Client: A phenylalanine in one of the target's loops marks this site. The target is an archaeal THAP4-like heme-binding beta-barrel domain-containing protein, and the binder is a nanobody.

Target sequence: MPSDSPLDAWKFLVGEWRGTSEGQFGEKGEIENVAVFSLEPSERFLMAVGEAWCEGRMLNKSVSLMFYDRGEGKMKRKTFFSYGFVNQEIEYARTADEVRFEITMEPLPKEFAGTRWRSFLRRISDVEIATGLETAGPDGAFKPYGETILTKRA

Starting nanobody: QVQLVESGGGLVQAGDSLRVSCAGSGFTFSLYEMGWFRQAPGKEREFVASIDVDGITNYADSVRGRFTISRDNAESMMYLQMNSLKPEDTAVYYCAARFPEFIFYGKGNKLAYWGQGTQVTVSS

Consultant: That residue is target Phe25. Numbering runs sequentially along each chain, without an antibody scheme. All structures and binding outcomes here are computed, not measured.

Client: In the first trial, how would Tyr32Glu + Phe102Val + Gly108Ile change the interaction? Tyr32 hydrogen-bonds to target Glu111, Phe102 fills a pocket including target Phe112, Trp117 and Leu133, and Gly108 grazes the target.

Consultant: It would weaken it greatly in the prediction, and no reliable pose emerges. Plausibly, valine underfills the greasy pocket and the new glutamate repels target Glu111.

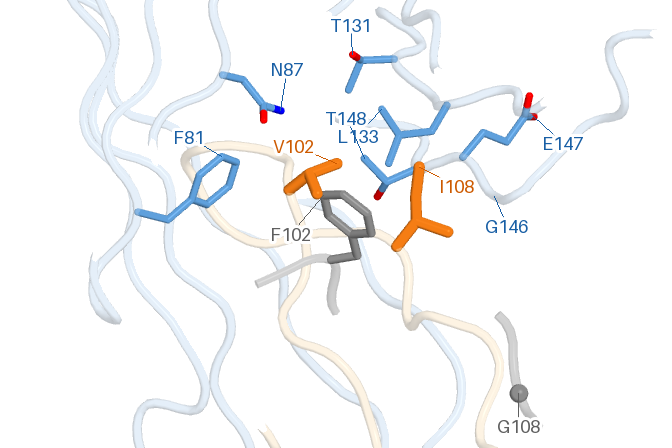
Phe102Val and Gly108Ile overlaid on the earlier pose near target Phe81 and Leu133, with old side chains gray, new ones orange and target residues blue. Throughout, dashed lines are the polar contacts of just the one model drawn; a bond that most other predictions lack is treated as absent in the text.

Client: What happens with Phe27Asp + Glu33Tyr + Arg98Lys? Phe27 touches target Glu111, the other two touch target Phe25, and Arg98 salt-bridges target Glu27.

Consultant: Predicted binding gets weaker. The pose shifts, Asp27 meets target Lys110, and Tyr33 hydrogen-bonds to the backbone of target Leu59. Lys98 keeps the ring contact but loses the salt bridge, which may contribute.

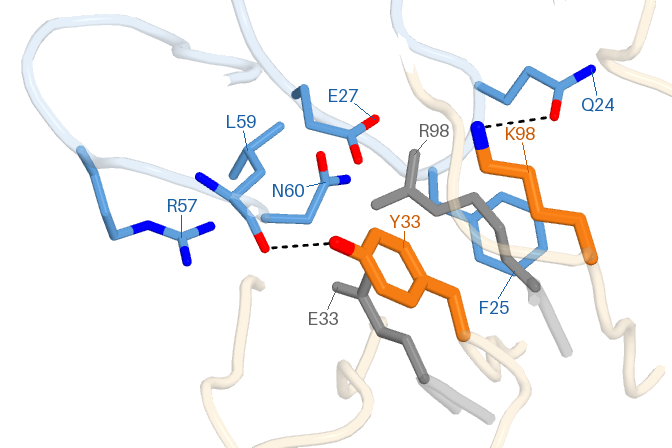
Arg98Lys and Glu33Tyr with target Phe25, Glu27 and Leu59.

Client: Predict the outcome of Ala97Arg + Ile103Asn. In CDR3, Ala97 brushes target Phe25, and Ile103 lies against target Ile31 and Leu59.

Consultant: Complex formation is predicted to be disfavoured. Arg97 gains a salt bridge to target Glu111, but the pose moves and Asn103 finds no steady partner. A polar amide probably replaces hydrophobic packing poorly.

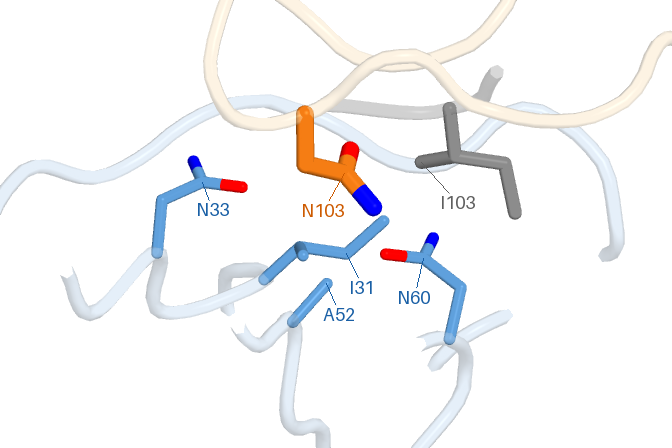
Ile103Asn near target Ile31 and Asn60, with the old binder overlaid on the new pose.

Client: Rate Phe99Gly + Phe102Met. Phe99 rests on target Phe85, Pro109 and Phe112, and Phe102 occupies its pocket.

Consultant: Harmful, the model suggests. In a shifted pose, Met102 retains most pocket contacts, while Gly99 holds nothing. Losing that ring's nonpolar surface is a likely cost.

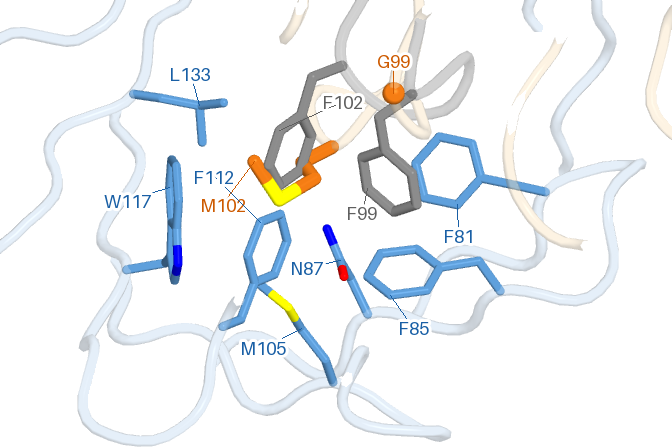
Phe102Met and Phe99Gly near target Phe85, Phe112 and Trp117, with the old binder overlaid on the new pose.

Client: Weaker or stronger with Leu31Met + Met34Asn + Val53Leu? In CDR1, Leu31 has no steady contact and Met34 skims target Phe25. In CDR2, Val53 touches target Tyr83.

Consultant: Stronger, as predicted, so this becomes the best design so far. Met31 reaches target Phe85, Pro107 and Pro109, while the other two keep their partners. Methionine's long, flexible chain probably suits that nonpolar patch, though its share isn't isolated.

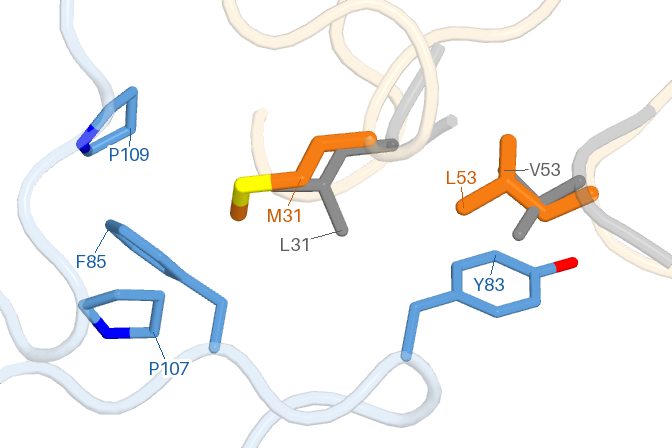
Leu31Met and Val53Leu with target Tyr83, Phe85, Pro107 and Pro109.

Client: Building on that, how would Pro100Val + Lys110Glu change things? Pro100 leans on target Tyr83, and binder Lys110 grazes target Gln24.

Consultant: Predicted binding is about the same, so the pair is set aside. Val100 keeps the ring contact and makes a backbone hydrogen bond to target Asn60, while Glu110 only brushes target Tyr145. Gains and losses elsewhere may cancel.

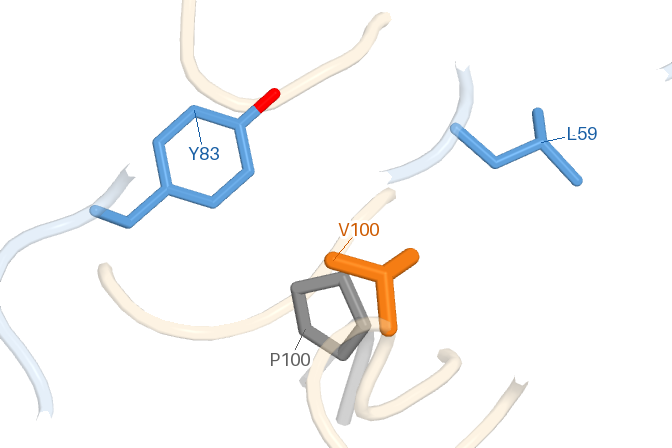
Pro100Val with target Leu59 and Tyr83.

Client: What happens with Phe27Asp + Asn34Glu + Leu53Ala? The old residues touch target Glu111, Phe25 (faintly) and Tyr83, respectively.

Consultant: Predicted binding gets much weaker. Asp27 moves to target Lys110, Glu34 stays peripheral, and Ala53 still meets target Tyr83. Binder Thr28 loses hydrogen bonds and Met31 leaves target Pro109, suggesting a loosened CDR1. Both Phe27Asp variants fare worse, though neither tests it alone.

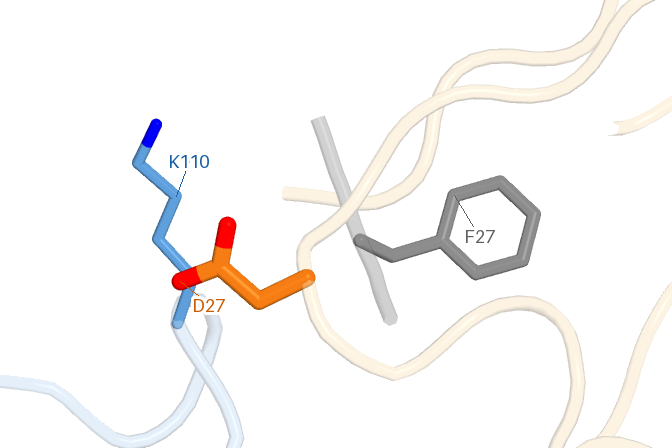
Phe27Asp beside target Lys110, with the old binder overlaid on the new pose.

Client: Predict the outcome of Tyr32Arg + Asp52Glu + Phe104Thr. Tyr32 hydrogen-bonds to target Glu111, Asp52 skims target Tyr83, and Phe104 lies against target Asn33, Thr148 and Leu150.

Consultant: Complex formation is predicted to be disfavoured, although Arg32 salt-bridges target Glu111. Glu52 grazes target Arg57, and Thr104 relocates to target Arg77 and Thr79 as the pose shifts. Threonine is probably too small to cover the strands as the ring does.

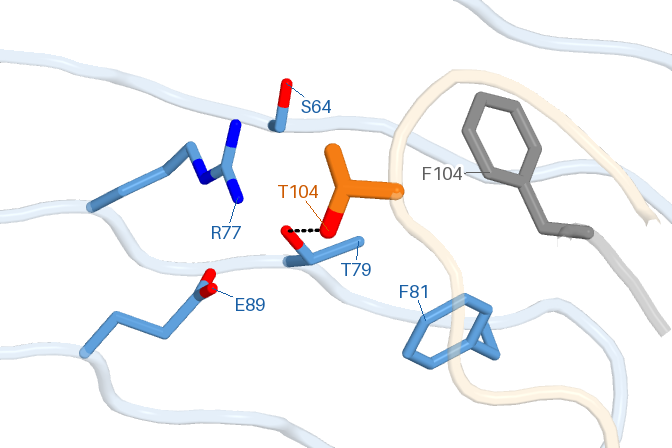
Phe104Thr near target Arg77 and Thr79, with the old binder overlaid on the new pose.

Client: Rate Pro100Val + Glu101Gly + Lys110Glu. Pro100 and binder Lys110 sit as before. Glu101 hydrogen-bonds to target Asn60 and lies among target Phe81, Tyr83 and Phe85.

Consultant: Beneficial in the prediction, and all three carry forward. Gly101 makes little contact, but the pose shifts: Val100 and Phe102 form backbone hydrogen bonds to target Asn60, and Glu110 engages target Gln24. The other two substitutions were neutral together, so glycine makes the difference in their company. It may remove a charge from aromatic surroundings and let CDR3 settle.

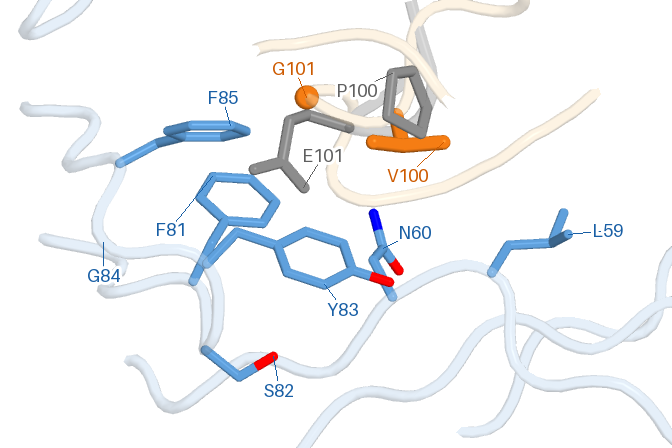
Glu101Gly and Pro100Val with target Asn60, Phe81, Tyr83 and Phe85.

Client: Weaker or stronger with Ile103Val + Asn109Ile? Ile103 now sits on target Thr79 and Phe81, and Asn109 on target Tyr145.

Consultant: Stronger by prediction, giving a new best design so far. Val103 keeps both partners, Ile109 lies along target Gly146 and Glu147, and binder Phe104 settles against target Asn33 and Ala35. Branched nonpolar side chains may fit these strands well, but either substitution could be responsible.

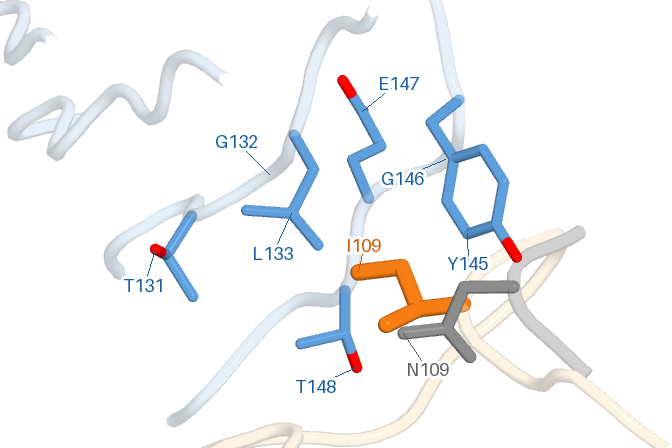
Asn109Ile with target Tyr145, Gly146 and Glu147.

Client: How would Glu33Phe + Ile109Tyr + Glu110Leu change the interaction? Glu33 touches target Phe25 and salt-bridges target Arg57. Ile109 lies along its strand, and Glu110 hydrogen-bonds to the backbone of target Gln24.

Consultant: It would weaken it sharply, the model says. Phe33 touches target Phe25 and Tyr83, Tyr109 leaves the strand, and Leu110 turns to target Tyr145. The added nonpolar bulk apparently cannot replace the salt bridge, hydrogen bond and strand packing.

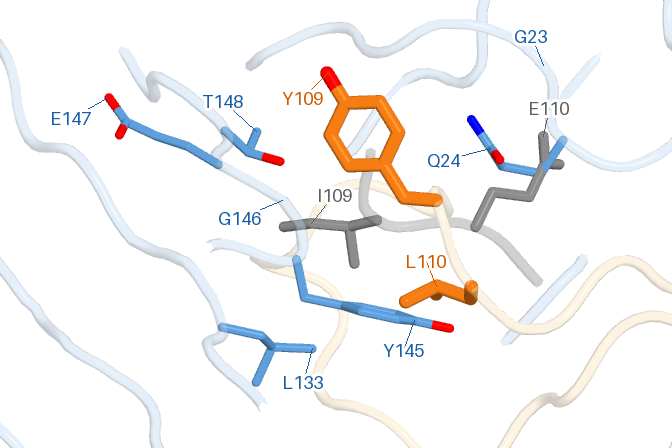
Ile109Tyr and Glu110Leu with target Gln24, Tyr145 and Glu147.

Client: What happens with Leu53Phe + Val103Leu + Tyr105Ser? Leu53 spans target Tyr83 and Phe85, and Val103 touches target Thr79 and Phe81. Tyr105 rests on target Ile31 and Ala52, with backbone hydrogen bonds to target Ser21, Asn33 and Thr148.

Consultant: Predicted binding gets much weaker. Phe53 loses target Phe85, Leu103 moves to target Arg77, and Ser105 scarcely makes contact. The tyrosine probably seats this stretch of backbone in a way serine cannot.

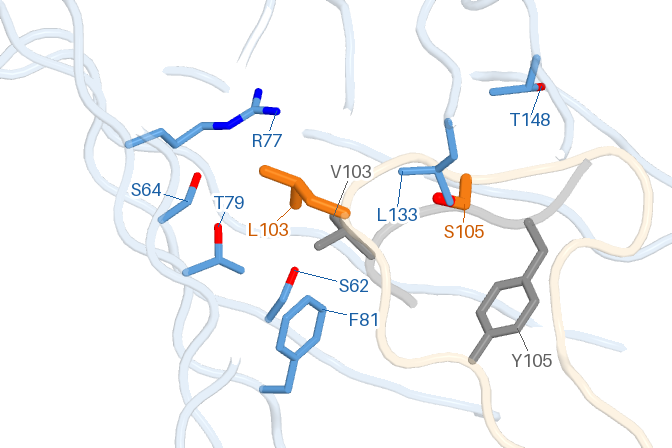
Tyr105Ser and Val103Leu with target Arg77, Thr79 and Thr148.

Client: Predict the outcome of Glu33Tyr + Asn34Leu + Leu53Ile. Glu33 pairs with target Arg57, Asn34 skims target Phe25, and Leu53 spans its two rings.

Consultant: Complex formation is predicted to be disfavoured. Tyr33 hydrogen-bonds to target Arg57, Leu34 has no steady contact, and Ile53 keeps only target Tyr83. Losing the charge pairing and leucine's reach may both matter.

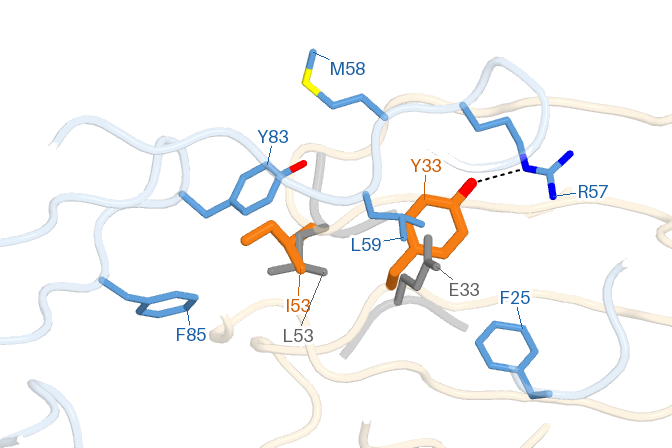
Glu33Tyr and Leu53Ile with target Arg57, Tyr83 and Phe85.

Client: Rate Phe102Leu + Val103Pro + Ile109Asn. Phe102 touches target Trp117, Leu133 and Tyr145, while Val103 and Ile109 lie on their strands.

Consultant: Most likely harmful, going by the prediction. Leu102 touches target Met105 and Trp117 but loses the other two partners. Pro103 keeps only target Phe81, and Asn109 makes glancing contacts. Thinner packing is the likely cause.

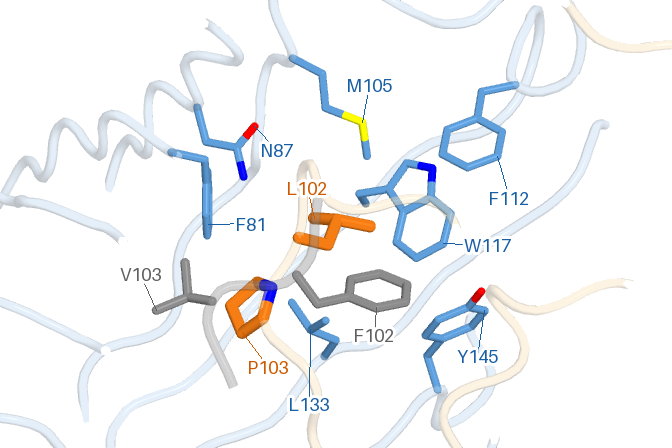
Phe102Leu and Val103Pro with target Phe81, Met105, Trp117 and Leu133.

Client: Weaker or stronger with Leu53Val + Asp54Lys + Ala97Ile? Leu53 and Asp54 touch target Tyr83, Leu53 also reaches target Phe85, and Ala97 brushes target Phe25.

Consultant: Far weaker, as modelled. Val53 and Lys54 stay on target Tyr83 and Ile97 remains marginal, but the target Phe85 contact goes and the pose shifts. The contacts don't explain so large a drop.

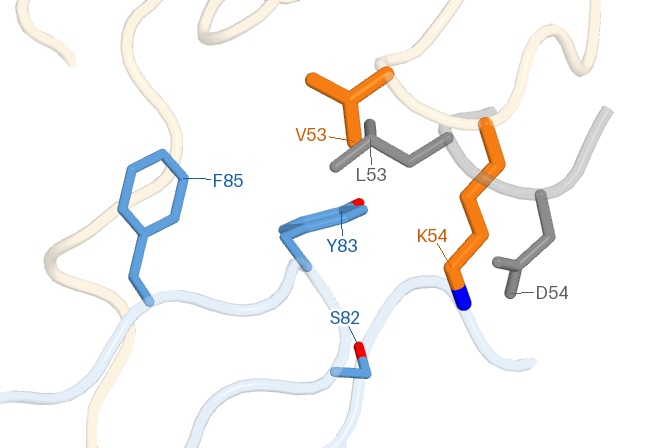
Leu53Val and Asp54Lys with target Tyr83 and Phe85.

Client: How would Tyr105Phe + Ile109Gly + Glu110Lys change the interaction? Besides its packing and backbone bonds, Tyr105 hydrogen-bonds to target Asn60. Ile109 touches target Gly146 and Glu147, and Glu110 holds target Gln24.

Consultant: It would weaken it greatly in the prediction. Phe105 keeps two backbone bonds but loses target Asn60, Ile31 and Ala52. Gly109 and binder Lys110 hydrogen-bond to target Tyr145 instead of their former partners. The missing hydroxyl may matter, though it isn't tested alone.

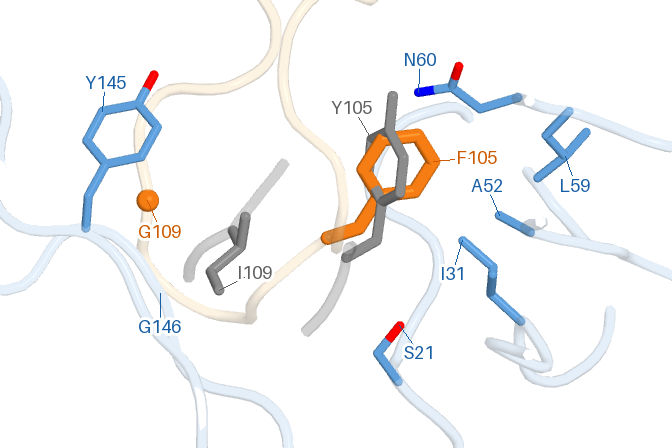
Tyr105Phe and Ile109Gly with target Ile31, Asn60 and Tyr145.

Client: Which design is best overall?

Consultant: The one carrying Leu31Met + Met34Asn + Val53Leu + Pro100Val + Glu101Gly + Ile103Val + Asn109Ile + Lys110Glu. It is predicted to bind far better than the start, with a confidently modelled interface.

Final sequence: QVQLVESGGGLVQAGDSLRVSCAGSGFTFSMYENGWFRQAPGKEREFVASIDLDGITNYADSVRGRFTISRDNAESMMYLQMNSLKPEDTAVYYCAARFVGFVFYGKGIELAYWGQGTQVTVSS

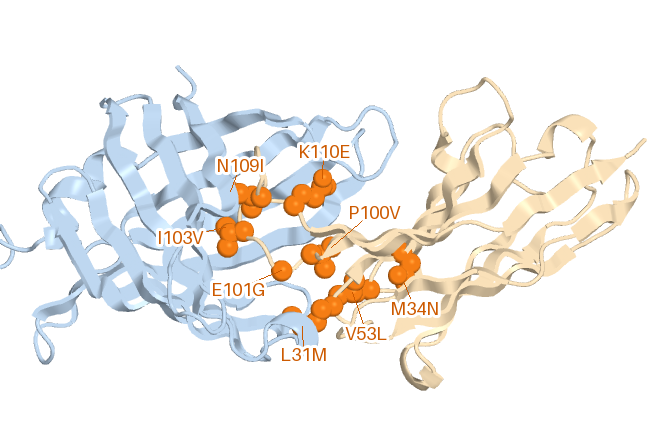
The final complex, with the target pale blue, the binder pale orange and side chains that differ from the start as orange spheres.

Client: So what does this target want from a binder?

Consultant: The predictions favor a largely hydrophobic CDR3 against the barrel's strands. Binder Phe99 covers target Pro109 and Phe112, Phe102 meets target Trp117 and Leu133, Phe104 lies on target Asn33 and Leu150, and Tyr105 combines packing with hydrogen bonds. Around those rings, they favor glycine at 101, valine at 103 and isoleucine at 109.

Farther out, they favor binder Met31 and Leu53 on the patch around target Phe85, with Phe27 and Tyr32 against target Glu111. Binder Glu33 supplies a charge for target Arg57 and, with Phe37 and Arg98, surrounds target Phe25. Binder Glu110 adds a hydrogen bond to the backbone of target Gln24.

Substitutions come in groups, so individual preferences remain inferences. Still, the predictions argue against shrinking the CDR3 aromatics, putting acids at binder positions 27 or 32, replacing Glu33 with a ring, or giving up hydrophobic packing while adding a salt bridge.